# Changing a helical minibinder against a SocA-like Panacea domain protein

A tyrosine, preceded in its loop by a tryptophan and a glutamine, marks the binding site on this antitoxin SocA-like Panacea domain-containing protein. The site also takes in nearby helices and several charged loop residues.

Target sequence: MYDVLTVADAILKIAKSKGVSLTPMQLMKLVYIAHGWSLGLRGIDLFRNRIEAWQYGPVMPDLYHATKQFGRNPIPLHMVGEGPPPVSMEDVDFLTDVFDKYGHLSGPQLSYLTHQSGTPWDTVYHPELRGVEIPDDLISSHYKDLLRGRRPMNVGA

Starting minibinder, 88 residues: GVEVNEDIKNLVREYLVEYGMPDLIEEAIEVLKEYDGMEPLEALAILSELIKKAVKAGDDDMAMIYRAVYFVIGQVHPKSYKKFRASQ

Structure prediction before any mutation:
Amino acid sequence: MYDVLTVADAILKIAKSKGVSLTPMQLMKLVYIAHGWSLGLRGIDLFRNRIEAWQYGPVMPDLYHATKQFGRNPIPLHMVGEGPPPVSMEDVDFLTDVFDKYGHLSGPQLSYLTHQSGTPWDTVYHPELRGVEIPDDLISSHYKDLLRGRRPMNVGA
Amino acid sequence: GVEVNEDIKNLVREYLVEYGMPDLIEEAIEVLKEYDGMEPLEALAILSELIKKAVKAGDDDMAMIYRAVYFVIGQVHPKSYKKFRASQ
Repeated sequence: MYDVLTVADAILKIAKSKGVSLTPMQLMKLVYIAHGWSLGLRGIDLFRNRIEAWQYGPVMPDLYHATKQFGRNPIPLHMVGEGPPPVSMEDVDFLTDVFDKYGHLSGPQLSYLTHQSGTPWDTVYHPELRGVEIPDDLISSHYKDLLRGRRPMNVGA
Repeated sequence: GVEVNEDIKNLVREYLVEYGMPDLIEEAIEVLKEYDGMEPLEALAILSELIKKAVKAGDDDMAMIYRAVYFVIGQVHPKSYKKFRASQ
């Protein structure tokens, strides 16, 4: 189980190796989706950090605060460190598969997938409340349902 | 109905600033004004369809504008938001 910033750095390095820069919103949603598929496919918590239901979808506040300085702009590739992704080779392979399936979508497109009716975000989101946690159990159940009802990775998040 | 006053306009501004999109504020305020006096449930239904269309078209700016207006109306009218989501 990693820190969320370690997972984010791994995804940024995978993207950089393919010549792709990511916005904070893209990164946020890709990290969330990777955690969801890790729970659904492998039964593994990818990171330990809190996931909250914000108006714009699932957010890890620790990642939000680390990236908010970039606004809607891509995180510059020169700020992504050299060297291998700081995760196991098995997790590099897993995160690369997730990136290959979702990394072409914009931040708004990725956010829309997480807002659909019946998603974990939708289940807990209340407009009167702020920062409601999205429990791993809801996320795990949702991604297992996607796996059972659909062929993997190219449907809703 | 939806009452477009300075408080709801400020909520739209705060939403877009929080997500790093202050350049969209002026257009989002103009969109918000089009819902002045409308029943919140009706506004949410219309905006939900506009979001869907903008996302399908890859119009990221309009998707964000409609979402800002949609969620702020839902925040100010939480009973209508809950009723709309229950119908989905």

All structures and binding outcomes here were computed, not measured in a laboratory. Each round changed the binder and compared the variant with the parent sequence, the best design up to that point.

## Tyrosine 19 to aspartate, lysine 52 to proline

Tyr19, in the binder's helix 1, lay against target Tyr56 and hydrogen-bonded to its backbone. Lys52, in helix 3, rested on target Tyr112. Swapped into the parent sequence, aspartate and proline were predicted to impair binding severely.

Both new residues kept their tyrosine neighbours, but the hydrogen bond vanished, as did one from binder Arg85 to target His115. Aspartate probably lacked the necessary reach, and proline may have distorted the helix.

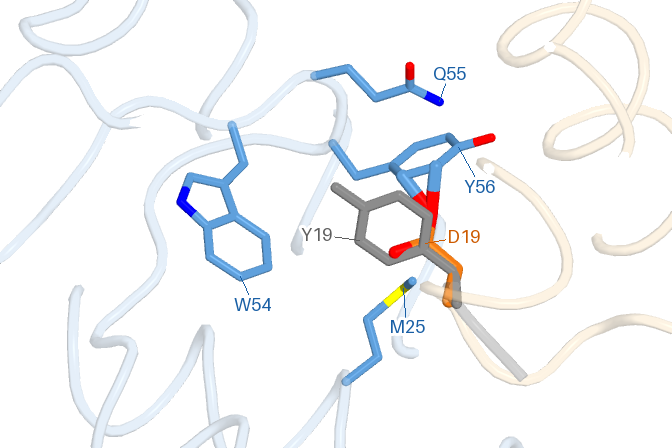
Tyrosine 19 to aspartate near target Trp54, Gln55 and Tyr56, with the old side chain gray, the new one orange and target residues blue. These views use one predicted model apiece and draw its polar contacts as dashes; the text follows the consensus of the predictions, so the two can differ.

## Proline 78 to lysine, tyrosine 81 to leucine

In helix 5, Pro78 touched target Pro127 and Glu128, while Tyr81 touched target Tyr125 and Pro127. Given lysine and leucine, the variant was expected to fall far short of the parent sequence in binding.

No reliable bound arrangement emerged. Rings fit well against proline and tyrosine, so removing them may have weakened the hold on this loop.

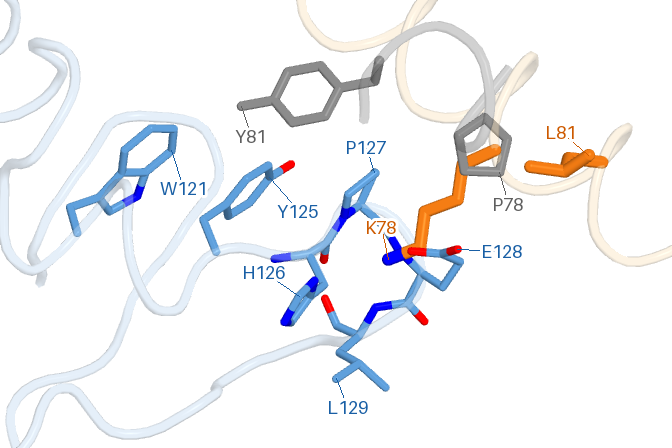
Proline 78 to lysine and tyrosine 81 to leucine, overlaid on the parent's pose near target Tyr125, Pro127 and Glu128.

## Arginine 85 to asparagine, glutamine 88 to leucine

Arg85, in helix 5, formed a salt bridge with target Asp122 and a hydrogen bond to the backbone of target His115. The terminal Gln88 only grazed target Ser117. For predicted binding, asparagine and leucine together were strongly detrimental.

The binder's placement became uncertain. Asparagine, short and uncharged, was the likelier cause, since it could hardly replace arginine's interactions.

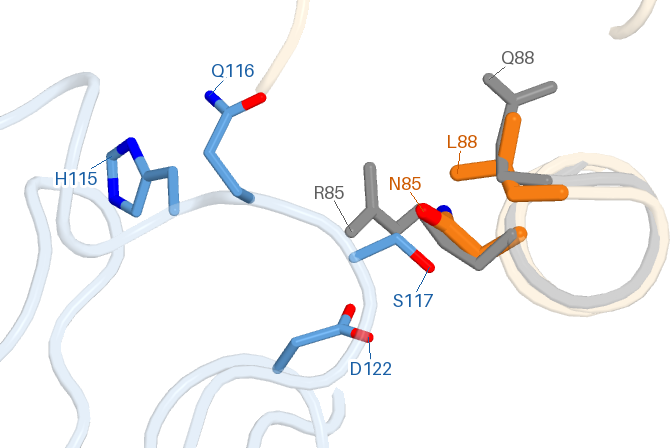
Arginine 85 to asparagine and glutamine 88 to leucine, overlaid on the parent's pose near target His115, Ser117 and Asp122.

## Aspartate 23 to glutamine, aspartate 61 to lysine

Asp23 in helix 2 and Asp61 in helix 4 each formed a salt bridge with target Arg72. Placed in the parent sequence, glutamine and lysine sharply weakened predicted binding.

The complex could not be modelled with confidence. Neutralizing one acid and reversing the other's charge plausibly turned attraction to Arg72 into repulsion.

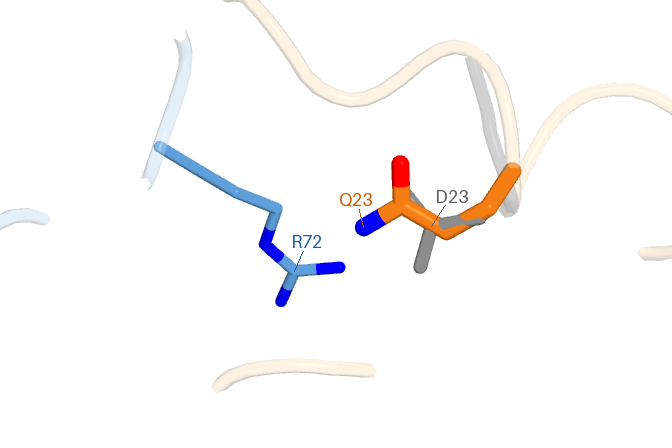
Aspartate 23 to glutamine, overlaid on the parent's pose beside target Arg72.

## Glutamate 18 to lysine, lysine 82 to leucine

Glu18, in helix 1, paired with target Arg130 and hydrogen-bonded through its backbone to target Tyr64. Lys82, in helix 5, paired with target Glu128. With lysine at 18 and leucine at 82, the variant was expected to bind far less well than the parent sequence.

It found no dependable position on the target. This parent may have relied on those salt bridges, although the result did not show that either was indispensable.

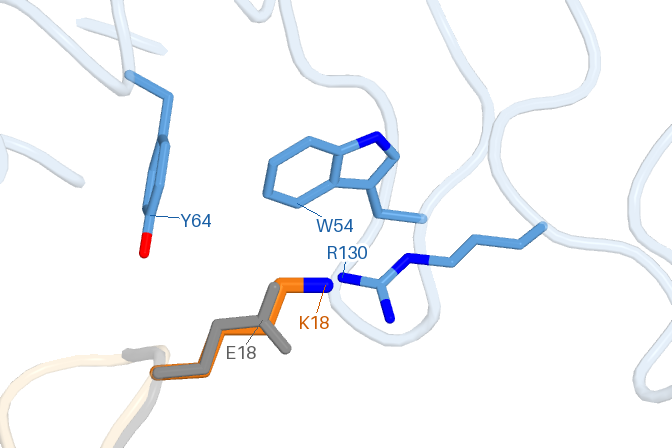
Glutamate 18 to lysine, overlaid on the parent's pose near target Trp54, Tyr64 and Arg130.

## Leucine 11 to lysine, phenylalanine 71 to leucine

Leu11, in helix 1, made no lasting contact with the target. Phe71, in helix 4, sat against target Gln55, His115, Trp121 and Tyr125. As far as predicted binding went, lysine and leucine were beneficial, and both entered the parent sequence.

Lys11 also stayed clear of the target, while Leu71 touched Gln55, Tyr56 and Tyr125. Target Tyr56 gained contact with binder Met21 and hydrogen bonds to the backbones of binder Met64 and Ala68, although binder Gln75 lost its bond to target Gln55. The smaller leucine may have let helix 4 settle around Tyr56, but an indirect effect of Lys11 could not be excluded.

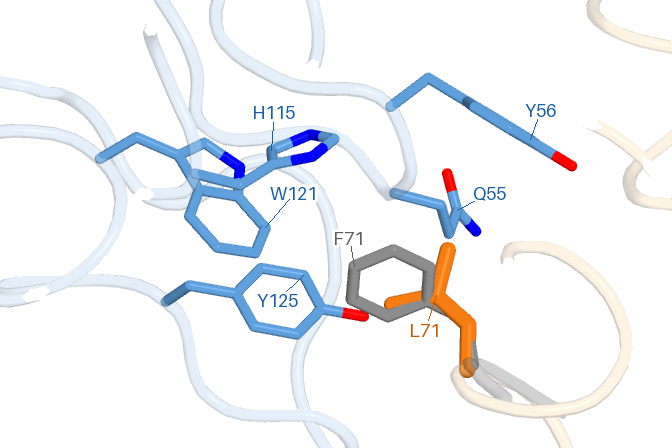
Phenylalanine 71 to leucine among target Gln55, Tyr56, His115, Trp121 and Tyr125.

## Leucine 24 to isoleucine, arginine 85 to methionine

Leu24, in helix 2, leaned on target Arg72, and Arg85 still linked target His115 and Asp122. Introduced into the parent sequence, isoleucine and methionine were predicted to damage binding heavily.

No convincing complex resulted. Methionine offers length without charge or hydrogen-bond donors, suggesting that this spot needed arginine's polar tip. Isoleucine's branching may also have contributed.

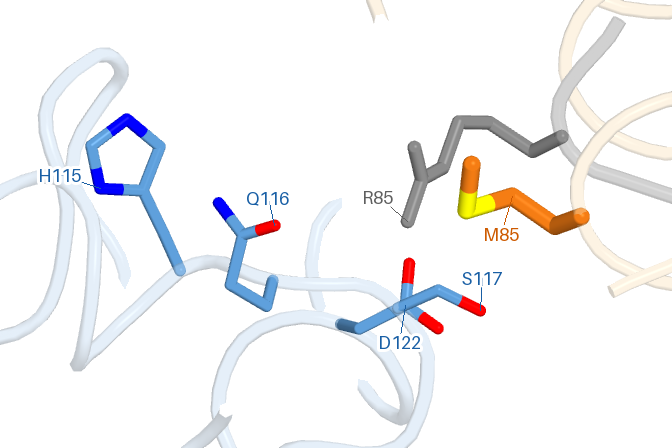
Arginine 85 to methionine near target His115, Gln116, Ser117 and Asp122.

## Tyrosine 19 to arginine, alanine 63 to proline

Tyr19 now touched target Trp54 as well as Tyr56, keeping its hydrogen bond. Ala63, in helix 4, brushed target Pro108. Given arginine and proline, the variant was expected to trail the parent sequence by a wide margin.

Its binding mode was unresolved. Arginine may have fitted the aromatic neighbours poorly, while proline, which lacks a backbone amide hydrogen, could have disrupted helix 4.

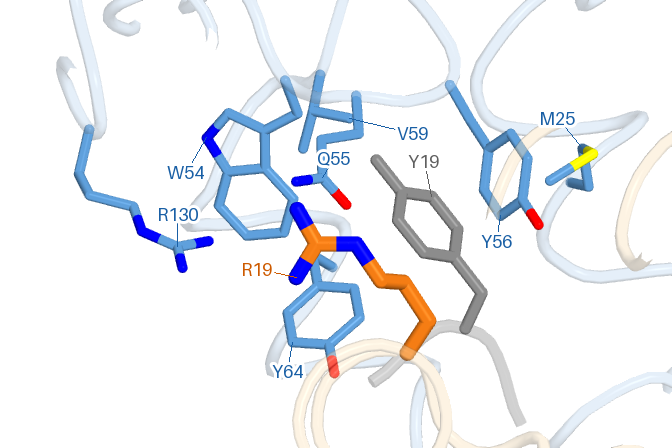
Tyrosine 19 to arginine near target Trp54, Tyr56, Tyr64 and Arg130.

## Aspartate 23 to tyrosine, arginine 67 to tyrosine

Asp23 held its salt bridge with target Arg72. Arg67, in helix 4, lay along target Tyr56 and His115 and hydrogen-bonded to the latter. In terms of modelled binding, the tyrosines were highly detrimental.

Tyr23 touched and hydrogen-bonded to Arg72, and Tyr67 met Tyr56, Tyr112 and His115. However, the charge pairing at 23 was gone, along with Glu18's salt bridge and Tyr19's hydrogen bond. Losing the acid was a plausible cause, though the tyrosines were not tested separately.

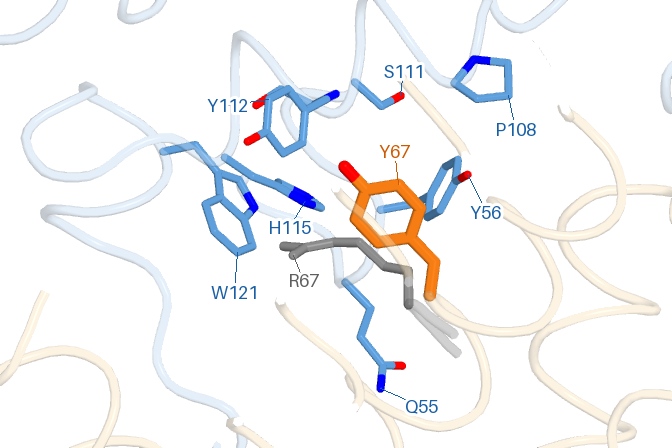
Arginine 67 to tyrosine among target Tyr56, Tyr112 and His115.

## Tyrosine 19 to valine, lysine 52 to isoleucine

Tyr19 spanned target Trp54 and Tyr56, and Lys52 rested on target Tyr112. Swapped into the parent sequence, valine and isoleucine were predicted to impair binding.

Ile52 kept the Tyr112 contact, but Val19 touched only Tyr56 and made no hydrogen bond. Glu18's salt bridge also disappeared. A small hydrophobic group apparently could not replace tyrosine's ring and hydroxyl, and both new residues are beta-branched, which helices tend to disfavor.

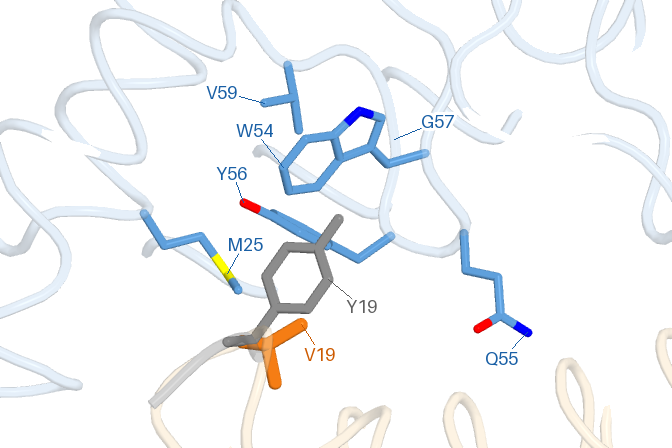
Tyrosine 19 to valine near target Trp54, Gln55 and Tyr56.

## Tyrosine 15 to phenylalanine, arginine 67 to phenylalanine

Tyr15, in helix 1, touched target Gln55, while Arg67 still contacted target Tyr56 and His115. Given the phenylalanines, the variant was expected to surpass the parent sequence in binding, and it became the new parent.

Phe15 reached both Gln55 and Tyr56, and Phe67 nestled among Tyr56, Tyr112 and His115. Binder Gln75 regained its hydrogen bond to target Gln55, while binder Met64 lost its bond to target Tyr56. A neutral ring at 67 plausibly suited the surrounding aromatic side chains. Tyr67 had touched the same ones, so the earlier setback may have come from Tyr23 or from Tyr67's extra hydroxyl.

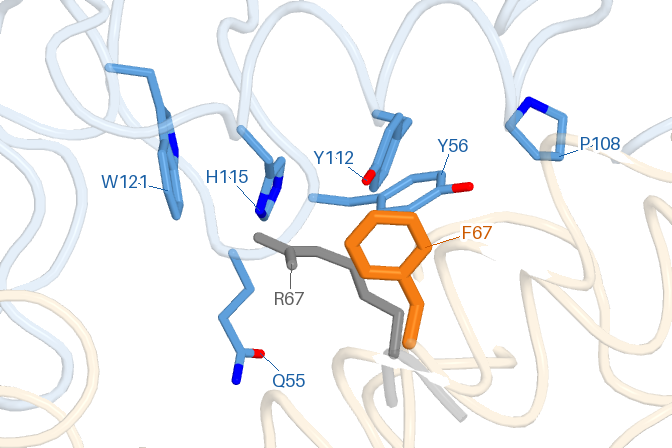
Arginine 67 to phenylalanine among target Tyr56, Tyr112 and His115.

## Phenylalanine 15 to tyrosine, leucine 71 to glutamine

Phe15 and Leu71 both touched target Gln55 and Tyr56, and Leu71 now also met target His115. For predicted binding, tyrosine and glutamine were roughly neutral, and the parent sequence was retained.

Tyr15 kept the same neighbours, while Gln71 hydrogen-bonded to His115 and the backbone of Gln55. These bonds may have offset the lost hydrophobic contact. Unless the changes cancelled each other, the hydroxyl at 15 mattered little, pointing to Phe67 as the main source of the preceding gain.

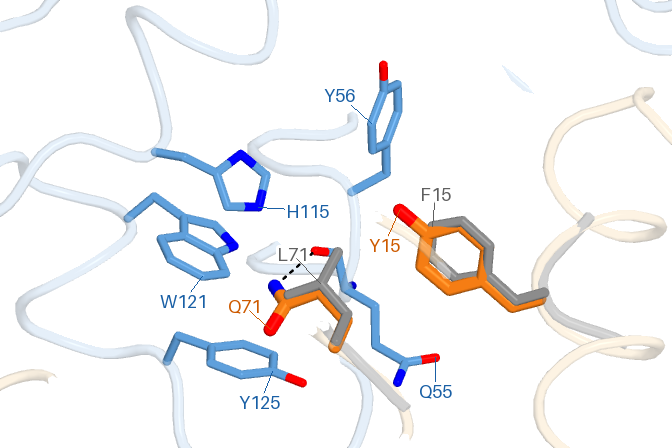
Leucine 71 to glutamine and phenylalanine 15 to tyrosine near target Gln55, Tyr56 and His115.

## Glutamate 18 to lysine, lysine 82 to leucine, in a later parent

Glu18 paired with target Arg130, touched target Trp54 and bonded through its backbone to target Tyr64. Lys82 paired with target Glu128. Placed in this parent sequence, lysine and leucine strengthened predicted binding, and both were carried forward.

The salt bridges were lost, but Lys18 kept the Trp54 and Tyr64 contacts, and Leu82 settled against target His126 and Pro127. The same changes had been very harmful in the starting design. Perhaps the improved fit around Tyr56 now held the binder well enough to trade charge pairs for nonpolar contact, though the contacts alone did not explain the reversal.

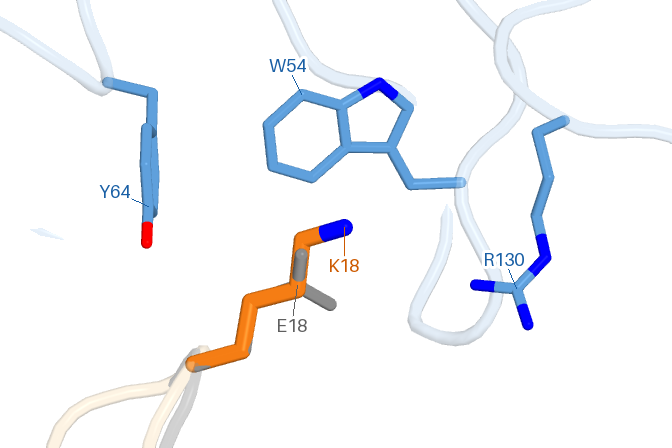
Glutamate 18 to lysine near target Trp54, Tyr64 and Arg130.

## Phenylalanine 15 to leucine, arginine 85 to tyrosine

Phe15 lay on target Gln55 and Tyr56, and Arg85 bridged target His115 and Asp122. With leucine and tyrosine, the variant was expected to fall short of the parent sequence in binding.

Leu15 kept both neighbours. Tyr85 touched and hydrogen-bonded to Asp122, but supplied neither the salt bridge nor the His115 bond. Binder Lys18 and Tyr19 gained hydrogen bonds to target Gln55 as Gln75 lost its own. As in the other changes at 85, the missing positive charge was a likely factor.

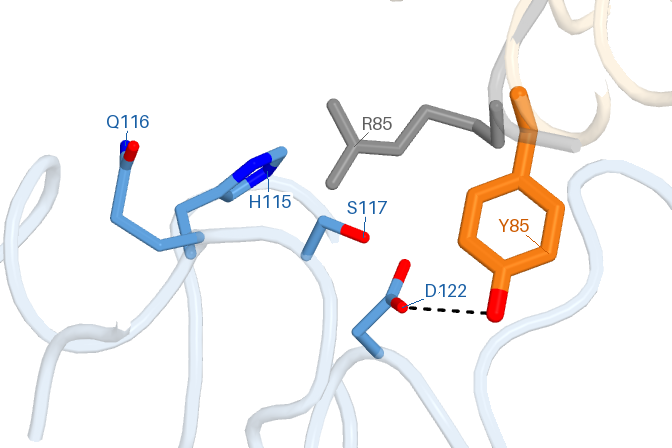
Arginine 85 to tyrosine near target His115 and Asp122.

## Methionine 64 to arginine, phenylalanine 67 to asparagine

In helix 4, Met64 touched target Met25 and Tyr56, and Phe67 sat among target Tyr56, Tyr112 and His115. As far as computed binding went, arginine and asparagine were severely detrimental, so the parent sequence stood.

No trustworthy bound structure was obtained. A charge beside Met25 and a small polar group in place of the ring probably undid the hydrophobic fit around Tyr56.

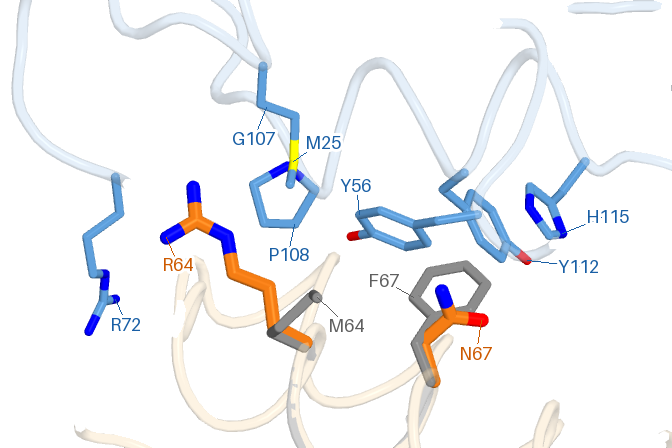
Methionine 64 to arginine and phenylalanine 67 to asparagine, overlaid on the parent's pose near target Met25, Tyr56, Tyr112 and His115.

## The resulting design and the target's preferences

Best design: GVEVNEDIKNKVREFLVKYGMPDLIEEAIEVLKEYDGMEPLEALAILSELIKKAVKAGDDDMAMIYFAVYLVIGQVHPKSYLKFRASQ

It differed from the start by Lys11, Phe15, Lys18, Phe67, Leu71 and Leu82. It was predicted to bind far better, with a confidently modelled interface.

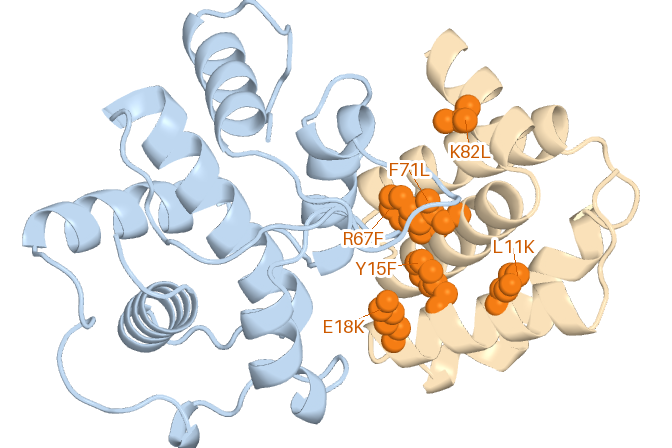
The final complex, with the target pale blue, the binder pale orange and side chains that differ from the start shown as orange spheres.

The predictions favored a largely hydrophobic surround for target Tyr56: tyrosine at binder position 19, with its hydrogen bond, methionine at 64, phenylalanine at 67 and either phenylalanine or tyrosine at 15. Position 71 accommodated leucine or glutamine. Against the target loop from Tyr125 to Glu128, they favored Pro78 and Tyr81, joined by Leu82 and the distant Lys18 only after the other gains were in place.

They also favored complementary charges: aspartates at binder positions 23 and 61 for target Arg72, and arginine at 85 for target Asp122 and the His115 backbone. Because all changes came in pairs, these assignments remained inferences. On that evidence, the changes to avoid were removing those charges, replacing Tyr19, making positions 64 and 67 polar together, and inserting proline into helices 3 or 4.